The binder covers a patch on a bacterial NIPSNAP domain-containing protein where helices lie beside a loop and a stretch of β-strand. Aromatic and aliphatic side chains are exposed there, interspersed with polar and charged groups.

The target's sequence is: MIYLHVTVKVQRGKMKEWTKIFEEKLLPAMNKHGQRLIGAWKTSVGPYDEVIDLYAFEDFTEFQKIREKLFNDPQIQEWLPKIYEITGPEESKILTPLGYGELTS

The starting design, a 75-residue helical minibinder, is: MLSREEREARYERIADGFRRELREKVPEGSLSYRIKRRWFDGFAALMIQHALEENSEELLRKELRSFFDTLLASQ

Structure prediction before any mutation:
Amino acid sequence: MIYLHVTVKVQRGKMKEWTKIFEEKLLPAMNKHGQRLIGAWKTSVGPYDEVIDLYAFEDFTEFQKIREKLFNDPQIQEWLPKIYEITGPEESKILTPLGYGELTS
Amino acid sequence: MLSREEREARYERIADGFRRELREKVPEGSLSYRIKRRWFDGFAALMIQHALEENSEELLRKELRSFFDTLLASQ
Repeated sequence: MIYLHVTVKVQRGKMKEWTKIFEEKLLPAMNKHGQRLIGAWKTSVGPYDEVIDLYAFEDFTEFQKIREKLFNDPQIQEWLPKIYEITGPEESKILTPLGYGELTS
Repeated sequence: MLSREEREARYERIADGFRRELREKVPEGSLSYRIKRRWFDGFAALMIQHALEENSEELLRKELRSFFDTLLASQ
């Protein structure tokens, strides 16, 4: 099991629009292709206008296949221009579990 | 024997080759270019680190080519 940690920078004043698009358009497409959202957080104390998403994958092979499927998904493609209008470039990391905590595998 | 820093620099040059190919094949001012470039850059950043951990330039070249071709085949 590996995890994808994504930091999204949302344009000032666009947080509600971002969360609506994510929940209604992006998340259903992710679920369709097996990209499993573990959690999504807005930074409350720290950098403004920031969201953290955490996804789980079996391994790098699954991650690669799902990225290709998402890029080819018509709903993802339809909404990308709007997403890129209201967000900056995301920052991503691949994480390996240390074996302790509530997310342990 | 190349150090990790030397391998990383080499892997970044490989990714830059794909970026040049993208500029040749997709108009740089287009929305399509901006979308494809952003997806490529995000994938390449992660794949370079993965290939460094696996110590495999072959893995890097294979996976960047596969993903890049997917981007070009779209729309």

The binder meets this surface with its second and third helices. Every structure and every effect on binding described here is computed, so each is a plausible estimate rather than a measurement. Each design is made from the running best and compared with it.

The first design carries Leu71→Phe, in the binder's third helix, where the leucine rests against the target's Phe71. Predicted affinity is far lower, and no reliable complex emerges. Two aromatic rings can pack well together, but a rigid ring probably does not fit the space this leucine fills.

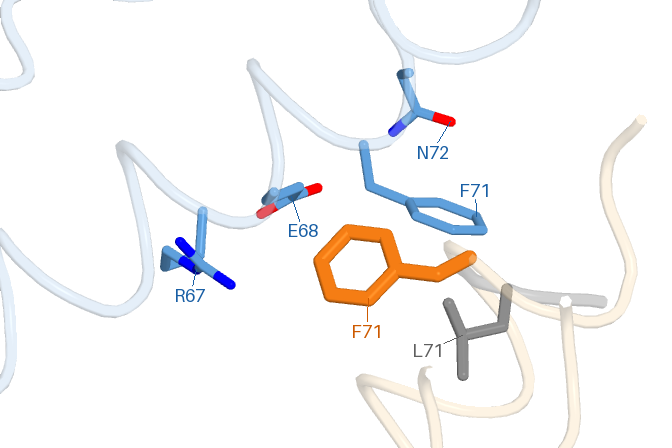
Leu71→Phe near target Glu68 and Phe71, with the old side chain in gray, the new one in orange and the target's residues in blue. Here and below, any dashes link polar atoms that lie close in one sampled model; a bond that most other predictions lack is treated as absent in the text.

His50→Ile alters a residue in the second helix that lies against the target's Phe60. The result is a much lower predicted affinity, with the binder's placement uncertain. Isoleucine is more hydrophobic, but its branched shape may be a poor substitute for a flat ring beside a phenylalanine.

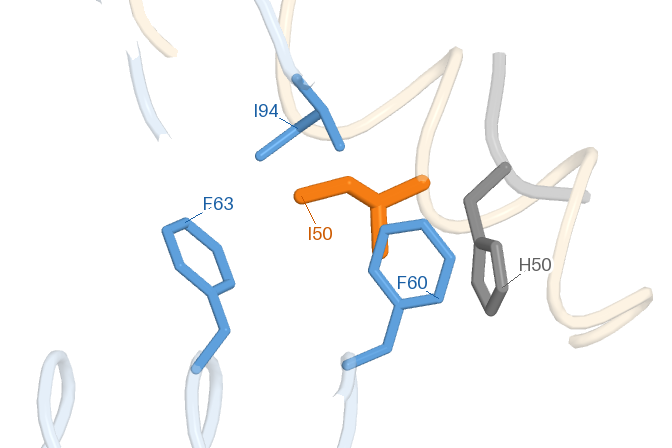
His50→Ile with target Phe60, Phe63 and Ile94.

Ala45→Lys lengthens a second-helix side chain that has no consistent contact with the target. Predicted affinity is essentially unchanged, and the starting design remains the running best. The lysine only grazes the target's Glu91, apparently too loosely for the opposite charges to matter.

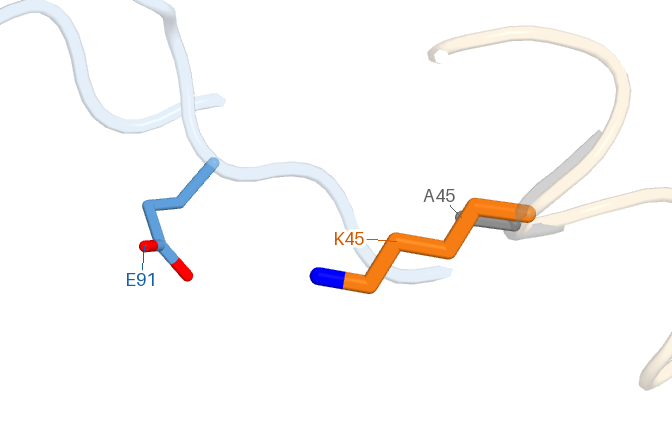
Ala45→Lys with target Glu91.

The next design is Leu46→Glu/Phe67→Tyr. The binder's Leu46 sits against target Phe63 and the strand residues Ser92, Lys93 and Ile94, while its Phe67 lies along target Arg67 and Glu68. Predicted affinity is much lower, and the complex cannot be modelled with confidence. Burying a carboxylate in a largely nonpolar site is the likelier cost, although the tyrosine's hydroxyl may contribute.

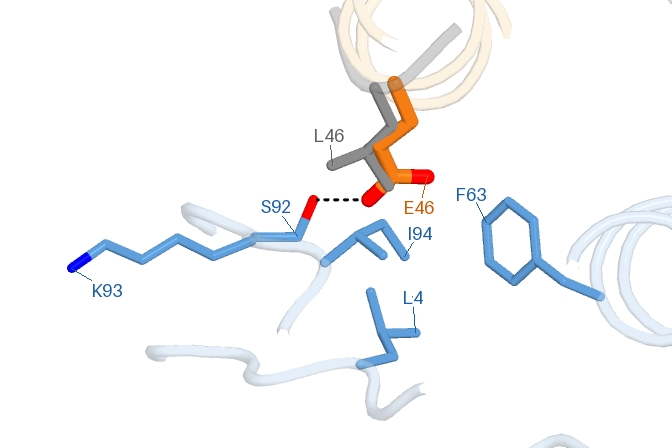
Leu46→Glu with target Phe63, Ser92, Lys93 and Ile94.

In Ile35→Ser/Gln75→Met, the second-helix isoleucine starts out nestled among target Phe71, Leu80 and Tyr84, whereas the terminal glutamine merely brushes target Gln77. The pair gives a far lower predicted affinity and no dependable binding geometry. A small, polar serine would leave that hydrophobic cluster unfilled, though the two replacements are not tested separately.

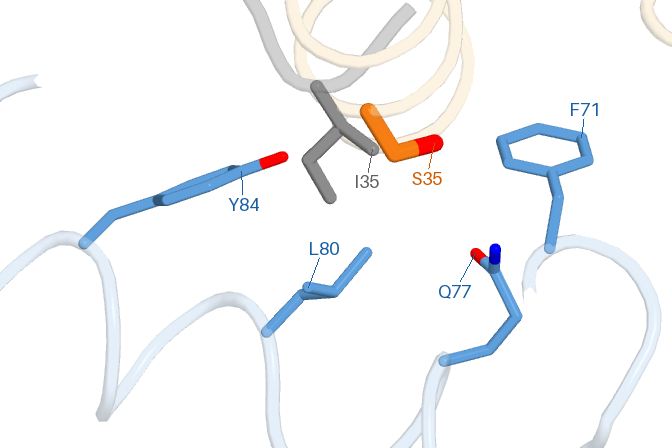
Ile35→Ser with target Phe71, Leu80 and Tyr84.

Phe67→Arg/Thr70→Trp changes neighbors on the third helix. Both touch the target's Glu68, and the phenylalanine also touches its Arg67. Predicted affinity is far lower, with no settled position for the binder. The new arginine may be repelled by the target's arginine, or the tryptophan may be too bulky.

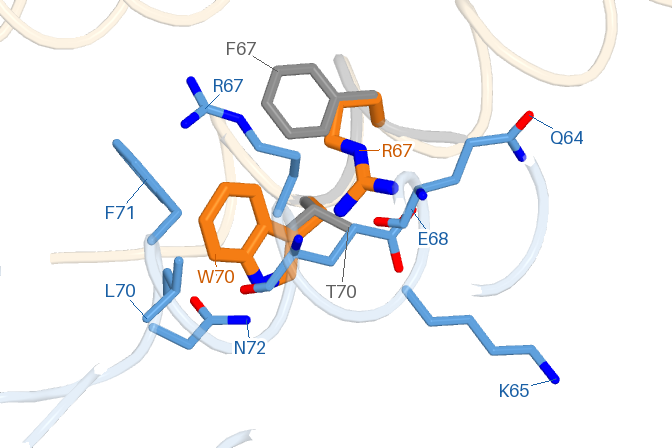
Phe67→Arg/Thr70→Trp laid onto the earlier design's pose, with target Arg67, Glu68 and Phe71.

Arg38→Met concerns a second-helix residue that leans on target Tyr84, hydrogen-bonds to the backbone of Gly88 and forms a salt bridge with Glu90. This design has a much lower predicted affinity and yields no trustworthy complex. Methionine retains a long, flexible chain, so the loss probably reflects the missing guanidinium group and its bonds to the target's loop.

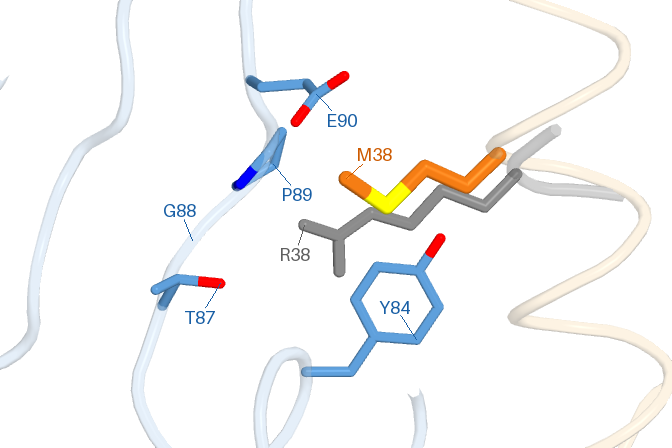
Arg38→Met with target Tyr84, Gly88 and Glu90.

Trp39→Tyr replaces a second-helix ring that touches target Arg67, Leu70, Phe71, Ile76 and Leu80 and hydrogen-bonds to Tyr84. Predicted affinity is higher, and the design becomes the running best. The tyrosine keeps only the contacts with Phe71 and Leu80. Nearby, the binder's Leu31 and Arg34 now reach target Tyr84, and its Arg38 gains a bond to the Thr87 backbone while losing the Glu90 salt bridge. The smaller ring may let the helix settle differently, but the contacts do not clearly explain the gain.

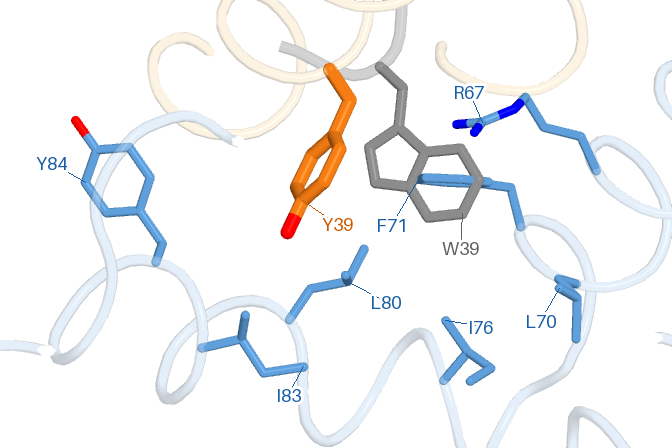
Trp39→Tyr with target Arg67, Phe71, Leu80 and Tyr84.

Glu63→Arg reverses the charge of a third-helix residue that, in the running best, only skims the target's Gln64. With a higher predicted affinity, this replacement is carried forward. The arginine lies against target Phe60 and Gln64, hydrogen-bonding to Gln64 and to the backbone of Phe60. Its length and multiple donors seem to turn a marginal position into an anchor.

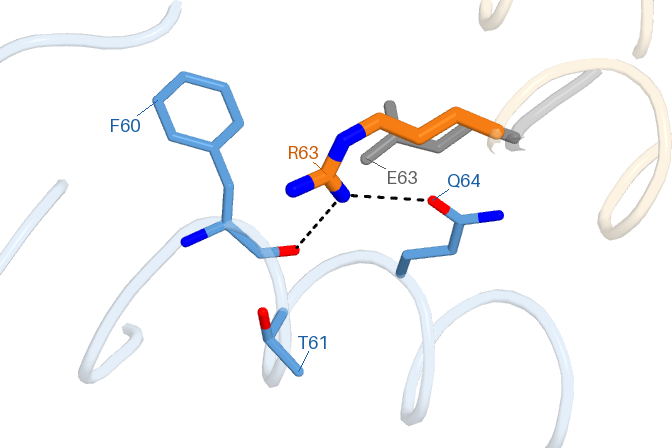
Glu63→Arg with target Phe60, Thr61 and Gln64.

Arg34→Lys/Leu46→Trp follows. The binder's Arg34 rests on target Tyr84, and its Leu46 on target Phe63, Ser92 and Lys93. Predicted affinity is far lower, and the docking arrangement is unresolved. Tryptophan plausibly overfills the leucine's site beside the strand, although a cost from the lysine cannot be excluded.

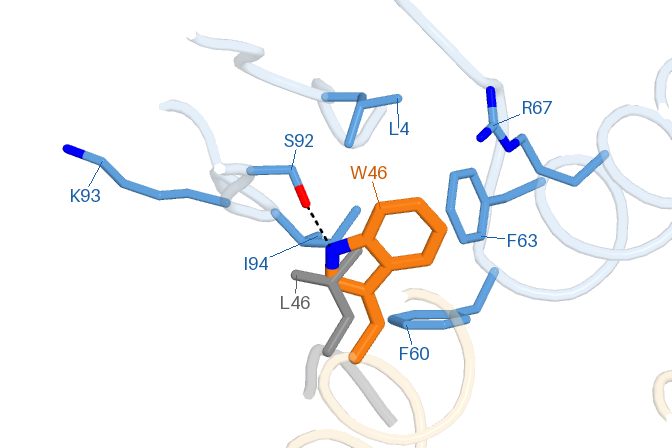
Leu46→Trp with target Phe63, Ser92 and Lys93.

Ala45→Lys/Ser66→Arg pairs the noncontacting alanine with a third-helix serine that hydrogen-bonds to the target's Glu68. Predicted affinity is higher, and both replacements enter the running best. Arg66 packs against Glu68 and forms a salt bridge with it. Lys45 finds no lasting partner and made no difference alone earlier, so the new charge pair probably accounts for the gain.

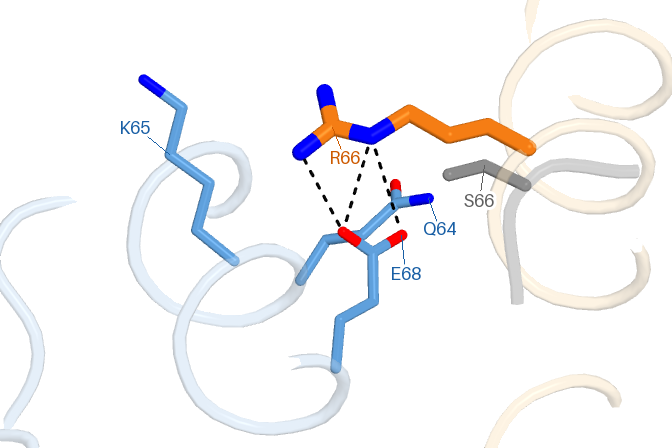
Ser66→Arg with target Gln64, Lys65 and Glu68.

In Leu31→Met/Met47→Ala, both on the second helix, the leucine touches target Pro81 and the methionine touches target Phe60 and Phe63. The combination has a higher predicted affinity and is kept. Met31 makes only glancing contact with Pro81, and Ala47 still meets Phe60. The binder's Phe43 and Leu46 now reach Phe60 too, and its Arg63 bonds to target Thr61. A smaller residue at position 47 may let the helix close around Phe60, but neither replacement is isolated.

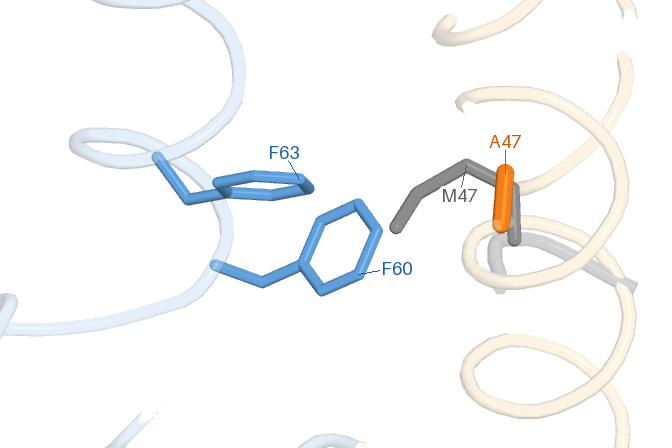
Met47→Ala with target Phe60 and Phe63.

Arg38→Asn shortens a side chain that by now lies against target Tyr84 and Gly88 and hydrogen-bonds to the backbone at Tyr84, Thr87 and Gly88. Predicted affinity is lower, so the arginine stays. Asparagine retains only the packing against Tyr84. Together with the methionine result, this suggests that the site needs both reach and hydrogen-bond donors.

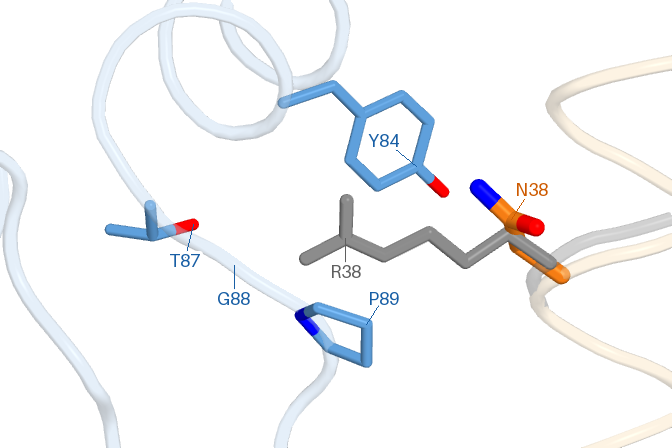
Arg38→Asn with target Tyr84, Thr87 and Gly88.

Tyr39→Trp/Glu58→Ala restores the original ring and trims a third-helix residue with no regular target contact. At this stage the tyrosine touches target Arg67 and Phe71 and hydrogen-bonds to the Arg67 backbone. Predicted affinity is about the same, and the running best stands. Tryptophan recovers its broad contacts and its bond to Tyr84, while the binder's Arg38 loses backbone bonds to Tyr84 and Thr87. These changes may cancel, so tyrosine's earlier advantage could depend on its surroundings, though Ala58 may also play a part.

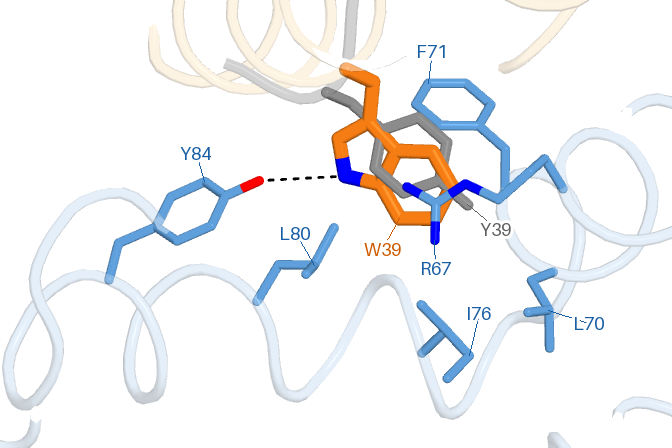
Tyr39→Trp with target Arg67, Phe71, Leu80 and Tyr84.

Leu46→Val/Leu71→Glu replaces one leucine that contacts target Phe60, Phe63, Ser92 and Lys93 and another that contacts target Phe71. Predicted affinity is much lower, and no convincing complex forms. Valine may be too short for its site, and glutamate puts a charge against an aromatic ring. Either could be responsible.

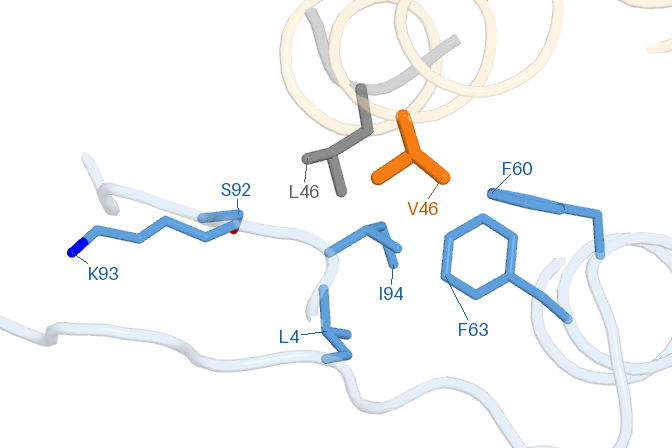
Leu46→Val with target Phe60, Phe63, Ser92 and Lys93.

Tyr39→Phe/Leu71→Tyr changes two binder residues that flank the target's Phe71, with the tyrosine also bonded to the target's Arg67 backbone. The outcome is a far lower predicted affinity and an uncertain placement. Phenylalanine lacks a side-chain hydrogen-bond donor, but a ring at binder position 71 was already very costly alone and may be explanation enough.

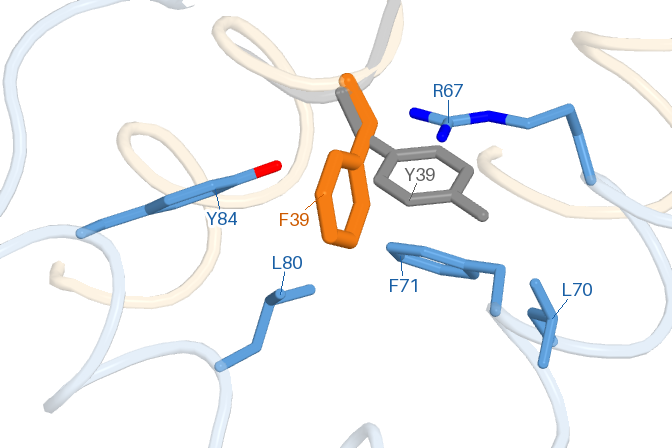
Tyr39→Phe laid onto the earlier design's pose, with target Arg67, Phe71 and Tyr84.

In Ile35→Val/Leu71→Asn, the isoleucine contacts target Phe71, Leu80, Pro81 and Tyr84, and the leucine contacts target Phe71. Predicted affinity is lower, and the pair is not retained. Valine keeps the same partners. Asparagine still touches Phe71 and adds hydrogen bonds to target Asn72 and the Glu68 backbone, while the binder's Ser74 loses its hold on Phe71 and Asn72. The new bonds presumably do not repay that loss and the reduced hydrophobic bulk.

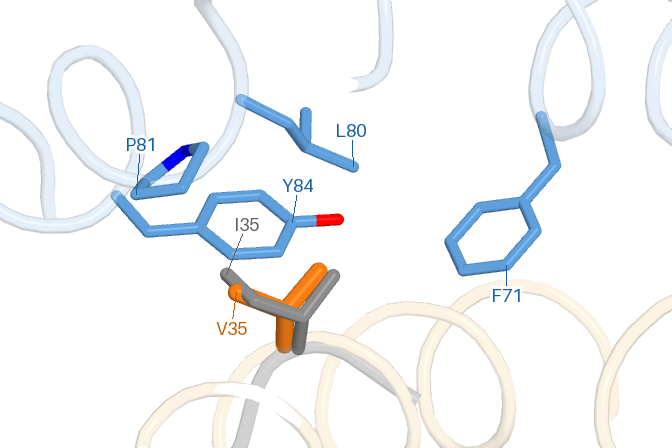
Ile35→Val with target Phe71, Leu80, Pro81 and Tyr84.

The best design overall carries Leu31→Met/Trp39→Tyr/Ala45→Lys/Met47→Ala/Glu63→Arg/Ser66→Arg. Its predicted affinity is far higher than that of the starting design, and its interface is modelled with confidence.

Its sequence is: MLSREEREARYERIADGFRRELREKVPEGSMSYRIKRRYFDGFAKLAIQHALEENSEELLRKRLRRFFDTLLASQ

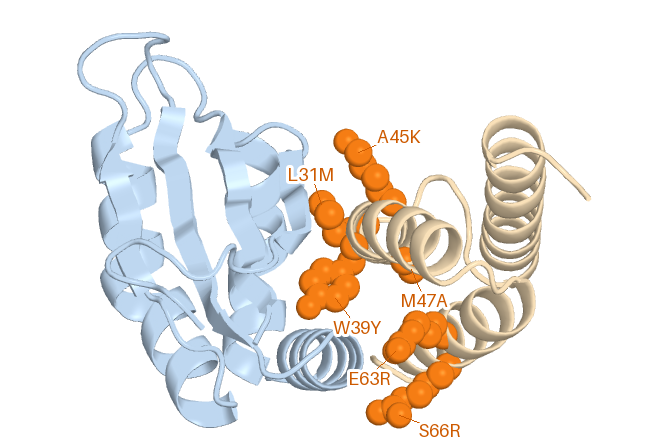
The final complex, with the target in pale blue, the binder in pale orange and the side chains that differ from the start as orange spheres.

The predictions favor a binder that covers two hydrophobic areas with closely fitted side chains. Around target Phe71, Leu80 and Tyr84, they favor the binder's Ile35 and Leu71, with tyrosine or tryptophan at position 39. Around target Phe60, Phe63 and the strand, the preferred arrangement is Phe43, Leu46 and His50, with room for a small residue at 47. Between these areas, the binder's Phe67 and Thr70 lie along the target's helix and appear best left in place.

At the margins, the predictions favor arginine at binder position 38 for the target's loop backbone, at 63 for target Thr61 and Gln64, and at 66 for target Glu68. They disfavor a ring at binder position 71, isoleucine at 50, and shortening Arg38 or removing its donors. On the less direct evidence of paired replacements, they also argue against resizing Leu46 or placing polar or charged groups at binder positions 35, 46 and 71.